# Editing a minibinder against NrdH-redoxin

The target is NrdH-redoxin from Micrococcales: MSSPRVVLYGRVGCHLCVEARAVVADVCARTGTEWTEVDVDDAPPAGGRDLLEEYGELVPVVEVDGVRHAWWHVDGEALRRALVGR

The starting binder is: SSESEDEMIEAVVEFLAQNPELIKQILNSEDDSEDIRELVEELKQIMDPEVSKRKKRRLIREVLEFLEPHADNNELLKRLMEELIEIMKKYQ

Predicted complex (target, then binder):
């Protein structure tokens, strides 16, 4: 199985992350896109990326197809356009 | 940080510097909580040229984190949140 196209990087206790998650979940459901969430505090150190170092001050971060799309605030229309190629 | 992040920080600083009456209104609102006083102090630090860009970035995130759950219940905080979101959209 391929990896989900959309990854939300967040952490527990993050109000901005709660809002971003709601937007990502809604847009991905509407576009039929699989997504997953990664907690930057729980990510394993193995696997090449140090997510806490990379994204710890930027959560929530949304990646689309491995490329950073947005941080702190996620605009639902912009995300939808990124997913459908428009 | 990237150049886009630095440009966003400078846009936030400029917005706050151009809108001192909004900050004053927030401080003088009927909501005289310690949280509001702390918010105003953070806004002042974001505008302070002696504060590093890295610290300003952290402070801006903390402001947004505070505003997110409070904006629906305070029109001045809602206005501030909306303006900051409009700035962030330009650098995404």

Every structure and every effect on binding described here is a computed prediction, not a measurement.

## Step 1: I85V

Q: Could you help me understand how I85V affects the binder's recognition of the target?

A: Predicted recognition suffers. Ile85, in the binder's fifth helix, rests against the target's His73. Valine keeps that contact but is one carbon smaller, so it may cover the ring less well. The starting design remains the template, the best design so far and the basis for the next edit.

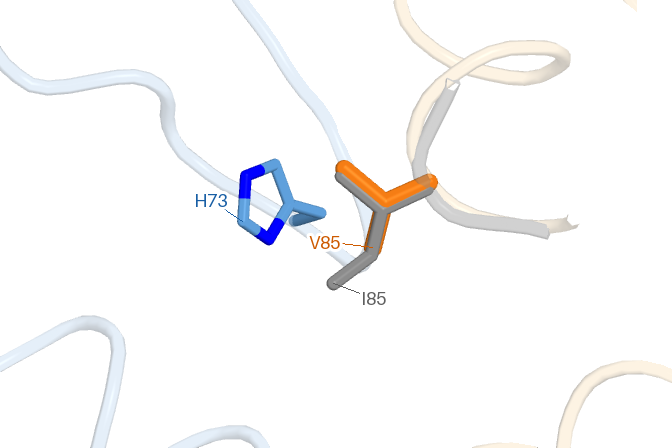
I85V beside target His73, with the old side chain in gray, the new one in orange and the target in blue. Each close-up shows one of several predicted models, with close polar atoms joined by dashes; the text goes by what most predictions agree on, which may be fewer bonds.

## Step 2: R61E

Q: True or false: R61E strengthens binding to the target.

A: False; predicted binding gets far weaker. Arg61, in the binder's fourth helix, hydrogen-bonds to the backbone of target Val59 and lies against Val59 and Trp72. With glutamate, no reliable complex emerges. An acid probably cannot replace the hydrogen-bond donor, and nearby target Glu57 may repel it.

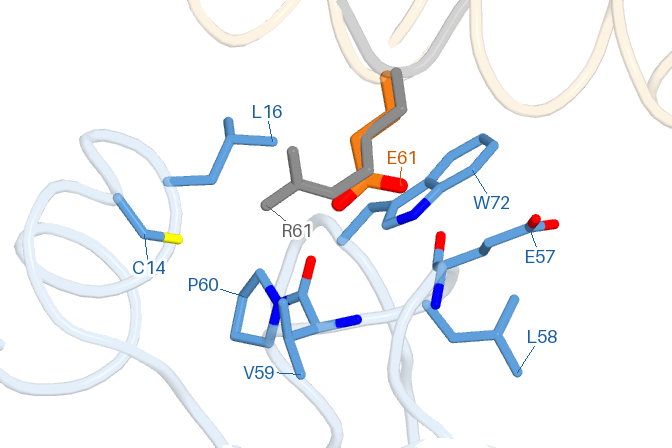
R61E overlaid on the template's pose, near target Glu57, Val59 and Trp72.

## Step 3: I60V and E68N

Q: In brief, what is the effect of I60V with E68N on binding?

A: Strongly negative, as modelled. In the fourth helix, binder Ile60 touches target Trp72, while binder Glu68 lies along target His15, Leu16 and Glu19. Asparagine removes a like-charge pairing with Glu19, yet the variant cannot be placed with confidence. Both side chains get shorter, which may cost packing, but neither edit can be blamed alone.

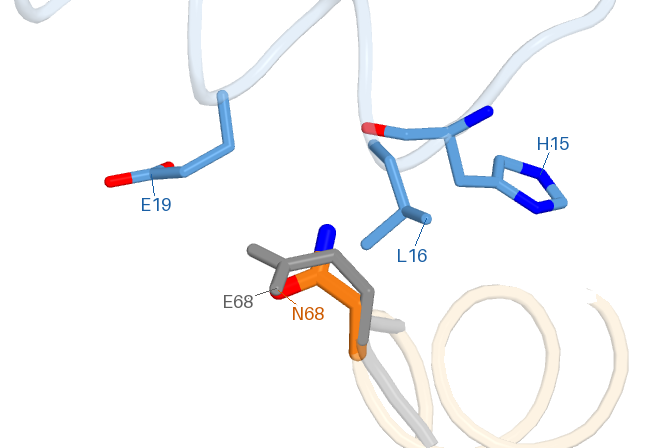
E68N overlaid on the template's pose, near target His15, Leu16 and Glu19.

## Step 4: K89R

Q: Can I order K89R without worrying about losing binding?

A: No, binding is expected to drop. Lys89, in the binder's fifth helix, both nestles against target Asp75 and forms a salt bridge with it. Arginine keeps the bridge but loses the packing, suggesting that shape matters here as well as charge.

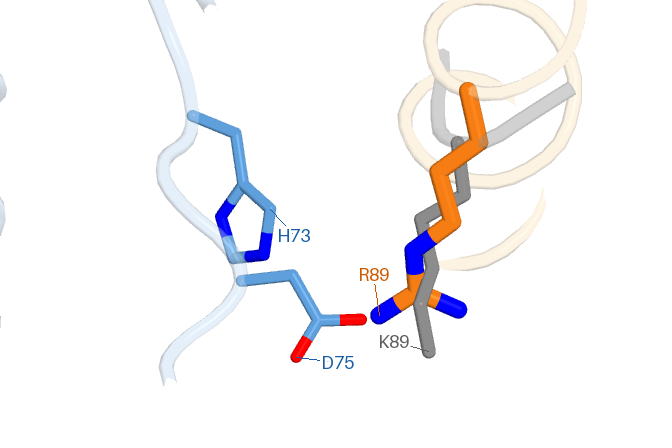
K89R with target His73 and Asp75.

## Step 5: E5F

Q: What does E5F do to recognition of the target?

A: Recognition is predicted to suffer. Glu5, in the binder's first helix, forms a salt bridge with target Arg68 and touches Trp71. Phenylalanine reaches target Leu58, Trp71 and Trp72 but gives up the bridge. Binder Ile60 also loses target Trp72, and binder Glu65 loses its contact with target Cys14 and its bond to the His15 backbone. The added hydrophobic contact apparently does not repay these losses.

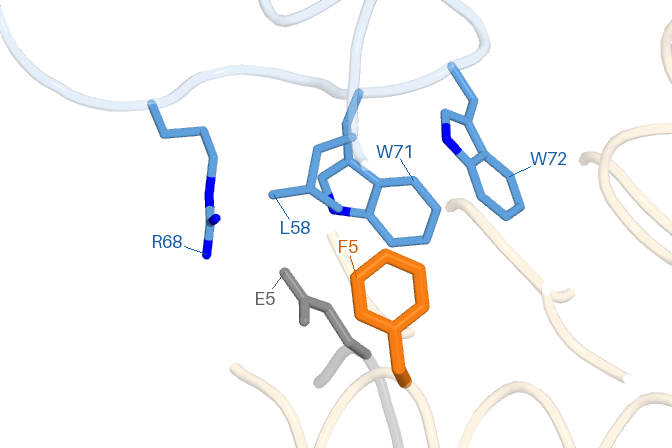
E5F among target Leu58, Arg68, Trp71 and Trp72.

## Step 6: R54E

Q: True or false: R54E makes binding stronger.

A: False; computed binding is much weaker. Arg54, in the binder's fourth helix, forms a salt bridge with target Glu57. Reversing the charge leaves no dependable binding arrangement, plausibly because attraction becomes repulsion.

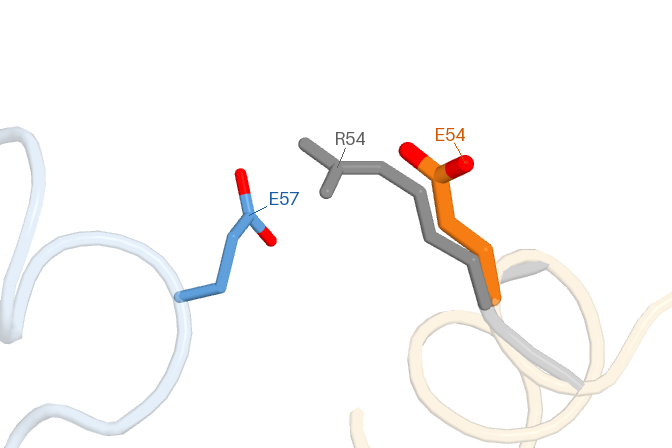
R54E beside target Glu57.

## Step 7: R61H

Q: What is the predicted effect of R61H on binding?

A: Positive. Like arginine, binder His61 touches target Val59 and Trp72 and hydrogen-bonds to the Val59 backbone. It also adds a bond to the backbone of target Glu57. A compact ring that can donate hydrogen bonds seems to suit this exposed backbone, where glutamate did not. The R61H design becomes the template.

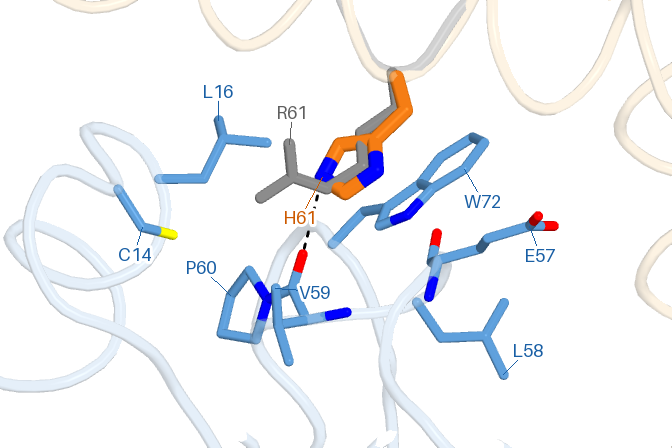
R61H near target Glu57, Val59 and Trp72.

## Step 8: V12I and R54K

Q: Can I order V12I with R54K and expect to keep binding?

A: Yes, predicted binding improves greatly. Binder position 12, in the first helix, has no lasting target contact with either side chain. Binder Lys54 only grazes target Glu57, where arginine made a salt bridge, and binder His61 now settles against Glu57. Lysine may leave room for that contact, or isoleucine may adjust the binder's own packing; their contributions cannot be separated. Both edits join R61H in the template.

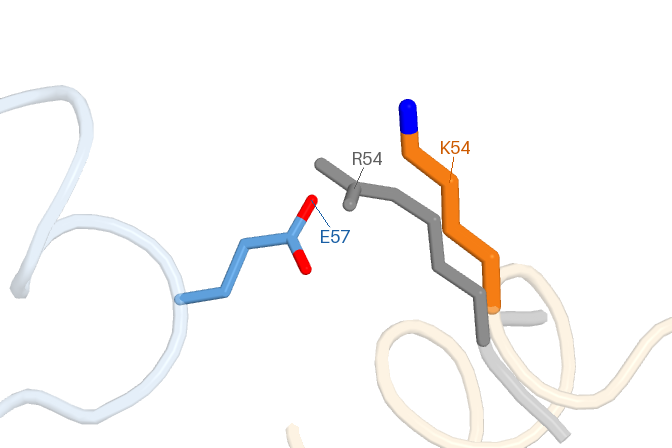
R54K beside target Glu57.

## Step 9: M81Y

Q: I wonder how M81Y affects recognition of the target?

A: Modelled recognition suffers badly. Met81, in the binder's fifth helix, just brushes target Leu16. Tyrosine gains a hydrogen bond to target Glu19, but binder Glu68 loses its packing on that residue. The bulky ring may crowd its neighbours at a cost greater than the new bond's worth.

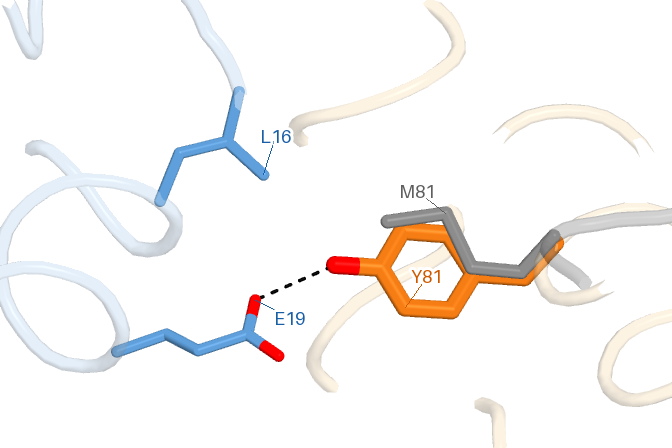
M81Y with target Leu16 and Glu19.

## Step 10: E65D and I85V

Q: True or false: E65D with I85V strengthens binding.

A: False; binding is predicted to weaken. Glu65, in the binder's fourth helix, sits against target Cys14, His15 and Leu16 and bonds to the backbone of the latter two. Aspartate keeps these contacts and adds hydrogen bonds to His15, while binder Val85 still meets target His73. However, binder His61 loses its bond and packing with target Glu57. I85V was unfavorable alone, so aspartate's own effect is uncertain.

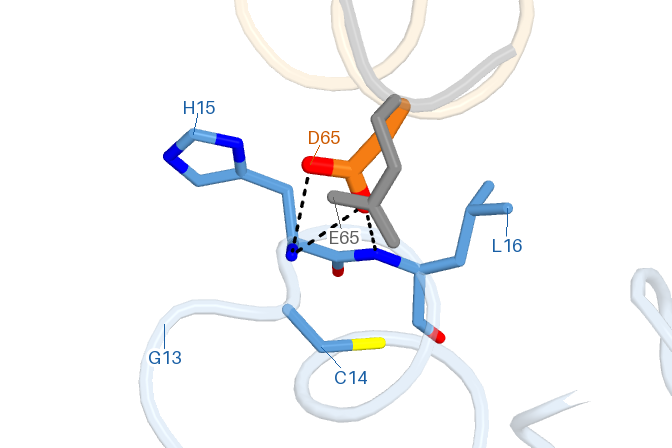
E65D beside target Gly13, Cys14, His15 and Leu16.

## Step 11: E10K

Q: What is the computed effect of E10K on binding?

A: Neutral. Position 10, in the binder's first helix, makes no persistent target contact as glutamate or lysine, which probably explains why reversing its charge matters so little. The template keeps Glu10.

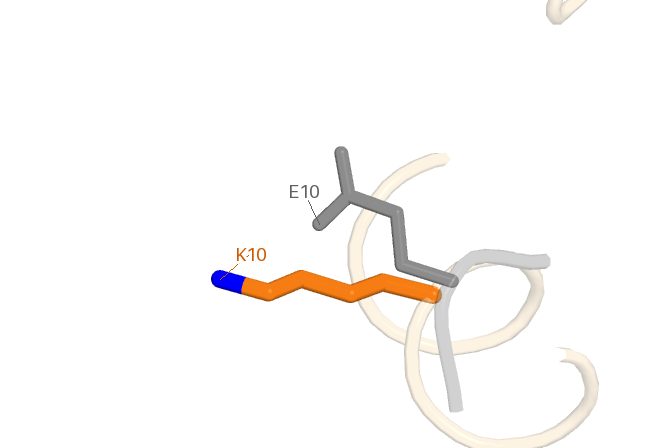
E10K, with no target residue near enough to be drawn.

## Step 12: I60M and M88F

Q: Can I order I60M with M88F without putting binding at risk?

A: No, predicted binding drops sharply. Binder Met60 still touches target Trp72, and Phe88, in the fifth helix, meets target Trp72 and His73 as methionine did. Binder Glu65 even gains a hydrogen bond to target His15. But binder Arg57 loses Trp72, and binder His61 loses its hold on target Glu57. One or both replacements may distort the fit around the tryptophan.

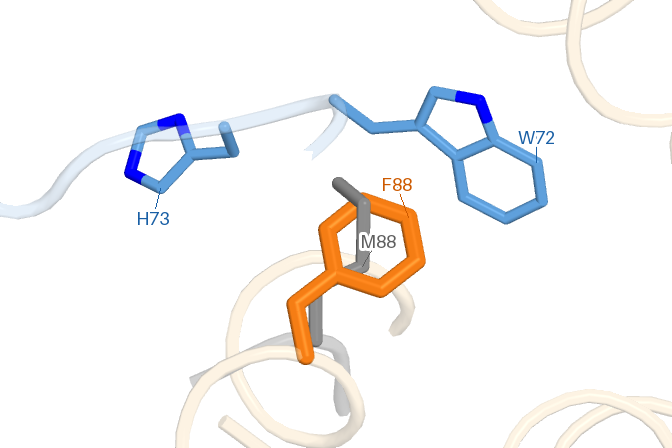
M88F against target Trp72 and His73.

## Step 13: L64M

Q: How well does the binder recognise the target after L64M?

A: Much less well, by prediction. Leu64, in the binder's fourth helix, spans target Leu16 and Trp72, whereas methionine touches only Leu16. Binder His61 also stops packing against target Glu57, and binder Gln92 loses its bond to the target's His73 backbone. Branched leucine seems to fill this hydrophobic gap in a way that flexible methionine does not.

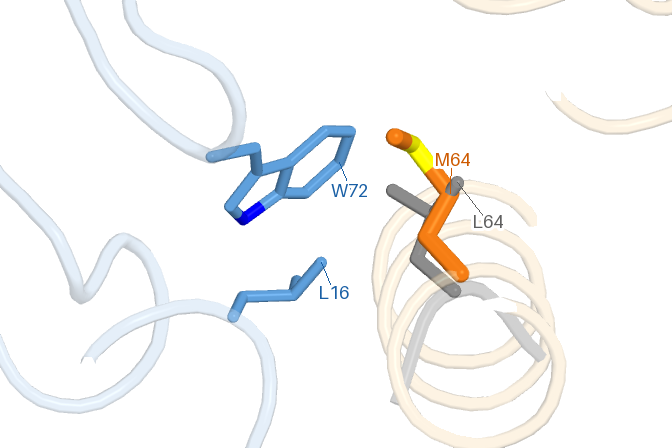
L64M with target Leu16 and Trp72.

## Step 14: E65K and P69T

Q: True or false: E65K with P69T tightens binding.

A: False; modelled binding becomes far weaker. Binder Glu65 bonds to the backbone of target His15 and Leu16, and binder Pro69, also in the fourth helix, leans on His15. The variant finds no trustworthy position on the target. Backbone NH groups at the start of a helix generally welcome an acid, so lysine is a plausible cause, though P69T may contribute.

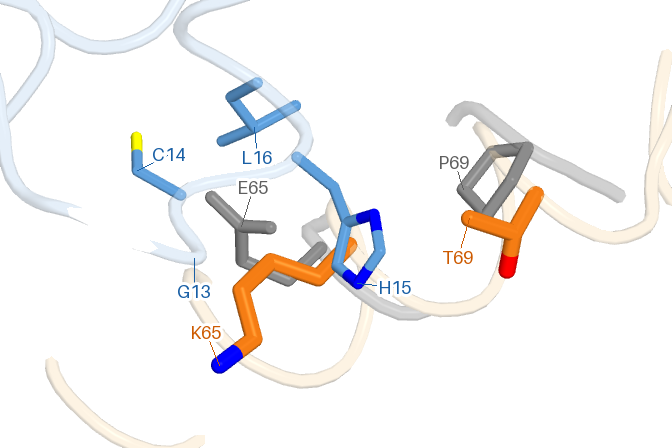
E65K and P69T near target Gly13, Cys14, His15 and Leu16.

## Step 15: M8Y and E68F

Q: Briefly, what is the effect of M8Y with E68F on binding?

A: The prediction is strongly negative. Tyr8, in the binder's first helix, retains methionine's contacts with target Trp71 and Trp72. Binder Phe68 keeps target Glu19 but loses His15 and Leu16. Binder Glu5 also parts from target Leu58, and binder His61 from target Glu57. Either new ring could be shifting the binder out of place.

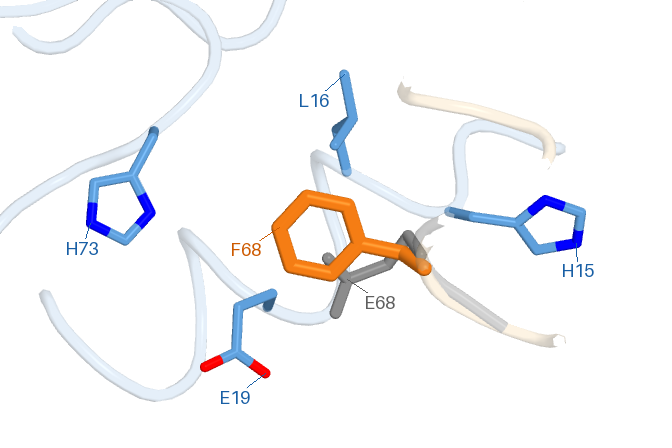
E68F with target His15, Leu16, Glu19 and His73.

## Step 16: H61D and P69T

Q: Can I order H61D with P69T without fear of losing binding?

A: No, binding is expected to fall steeply. In the template, His61 engages target Glu57, Val59 and Trp72, and Pro69 touches target His15. The variant yields no convincing complex. Together with R61E, this suggests that position 61 tolerates acids poorly, although P69T is never tested alone.

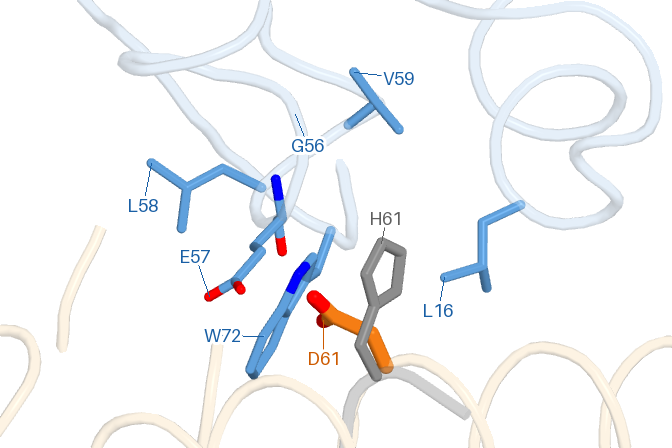
H61D overlaid on the template's pose, near target Glu57, Val59 and Trp72.

## The final design and what the target wants

The best design carries V12I, R54K and R61H, and is predicted to bind far better than the start, with a confidently modelled interface.

Its sequence is: SSESEDEMIEAIVEFLAQNPELIKQILNSEDDSEDIRELVEELKQIMDPEVSKKKKRRLIHEVLEFLEPHADNNELLKRLMEELIEIMKKYQ

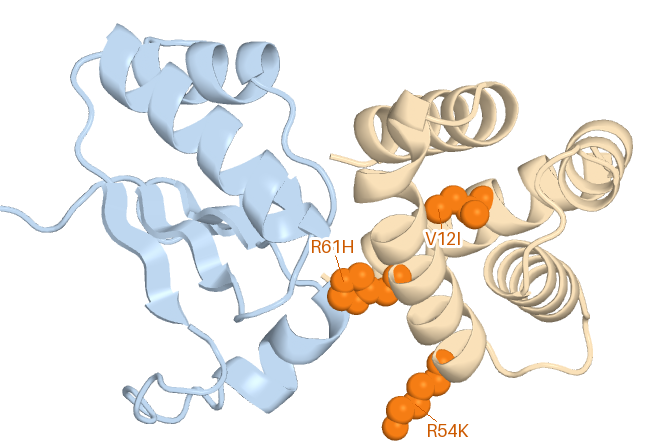
The whole final complex, with the target in pale blue, the binder in pale orange and the side chains changed by V12I, R54K and R61H as orange spheres.

The predictions favor a close fit around target Trp72, supplied by binder Met8, Arg57, Ile60, His61, Leu64 and Met88. Histidine is the best residue tried at 61, where it bonds to the backbone of target Glu57 and Val59, and leucine is preferred to methionine at 64. Binder Lys54 and Ile12 are favored as a pair.

Around target His15 and Leu16, the predictions favor keeping binder Glu65, Glu68 and Pro69, although the evidence comes only from paired edits. Elsewhere they favor an acid at binder position 5 for target Arg68, lysine at 89 for target Asp75, and isoleucine at 85 for target His73.

They argue against acids at binder positions 54 and 61, near target Glu57, and against tyrosine at 81. Every variant that adds phenylalanine or tyrosine at the interface fares worse, so a new contact seems worth having only when the existing fit survives.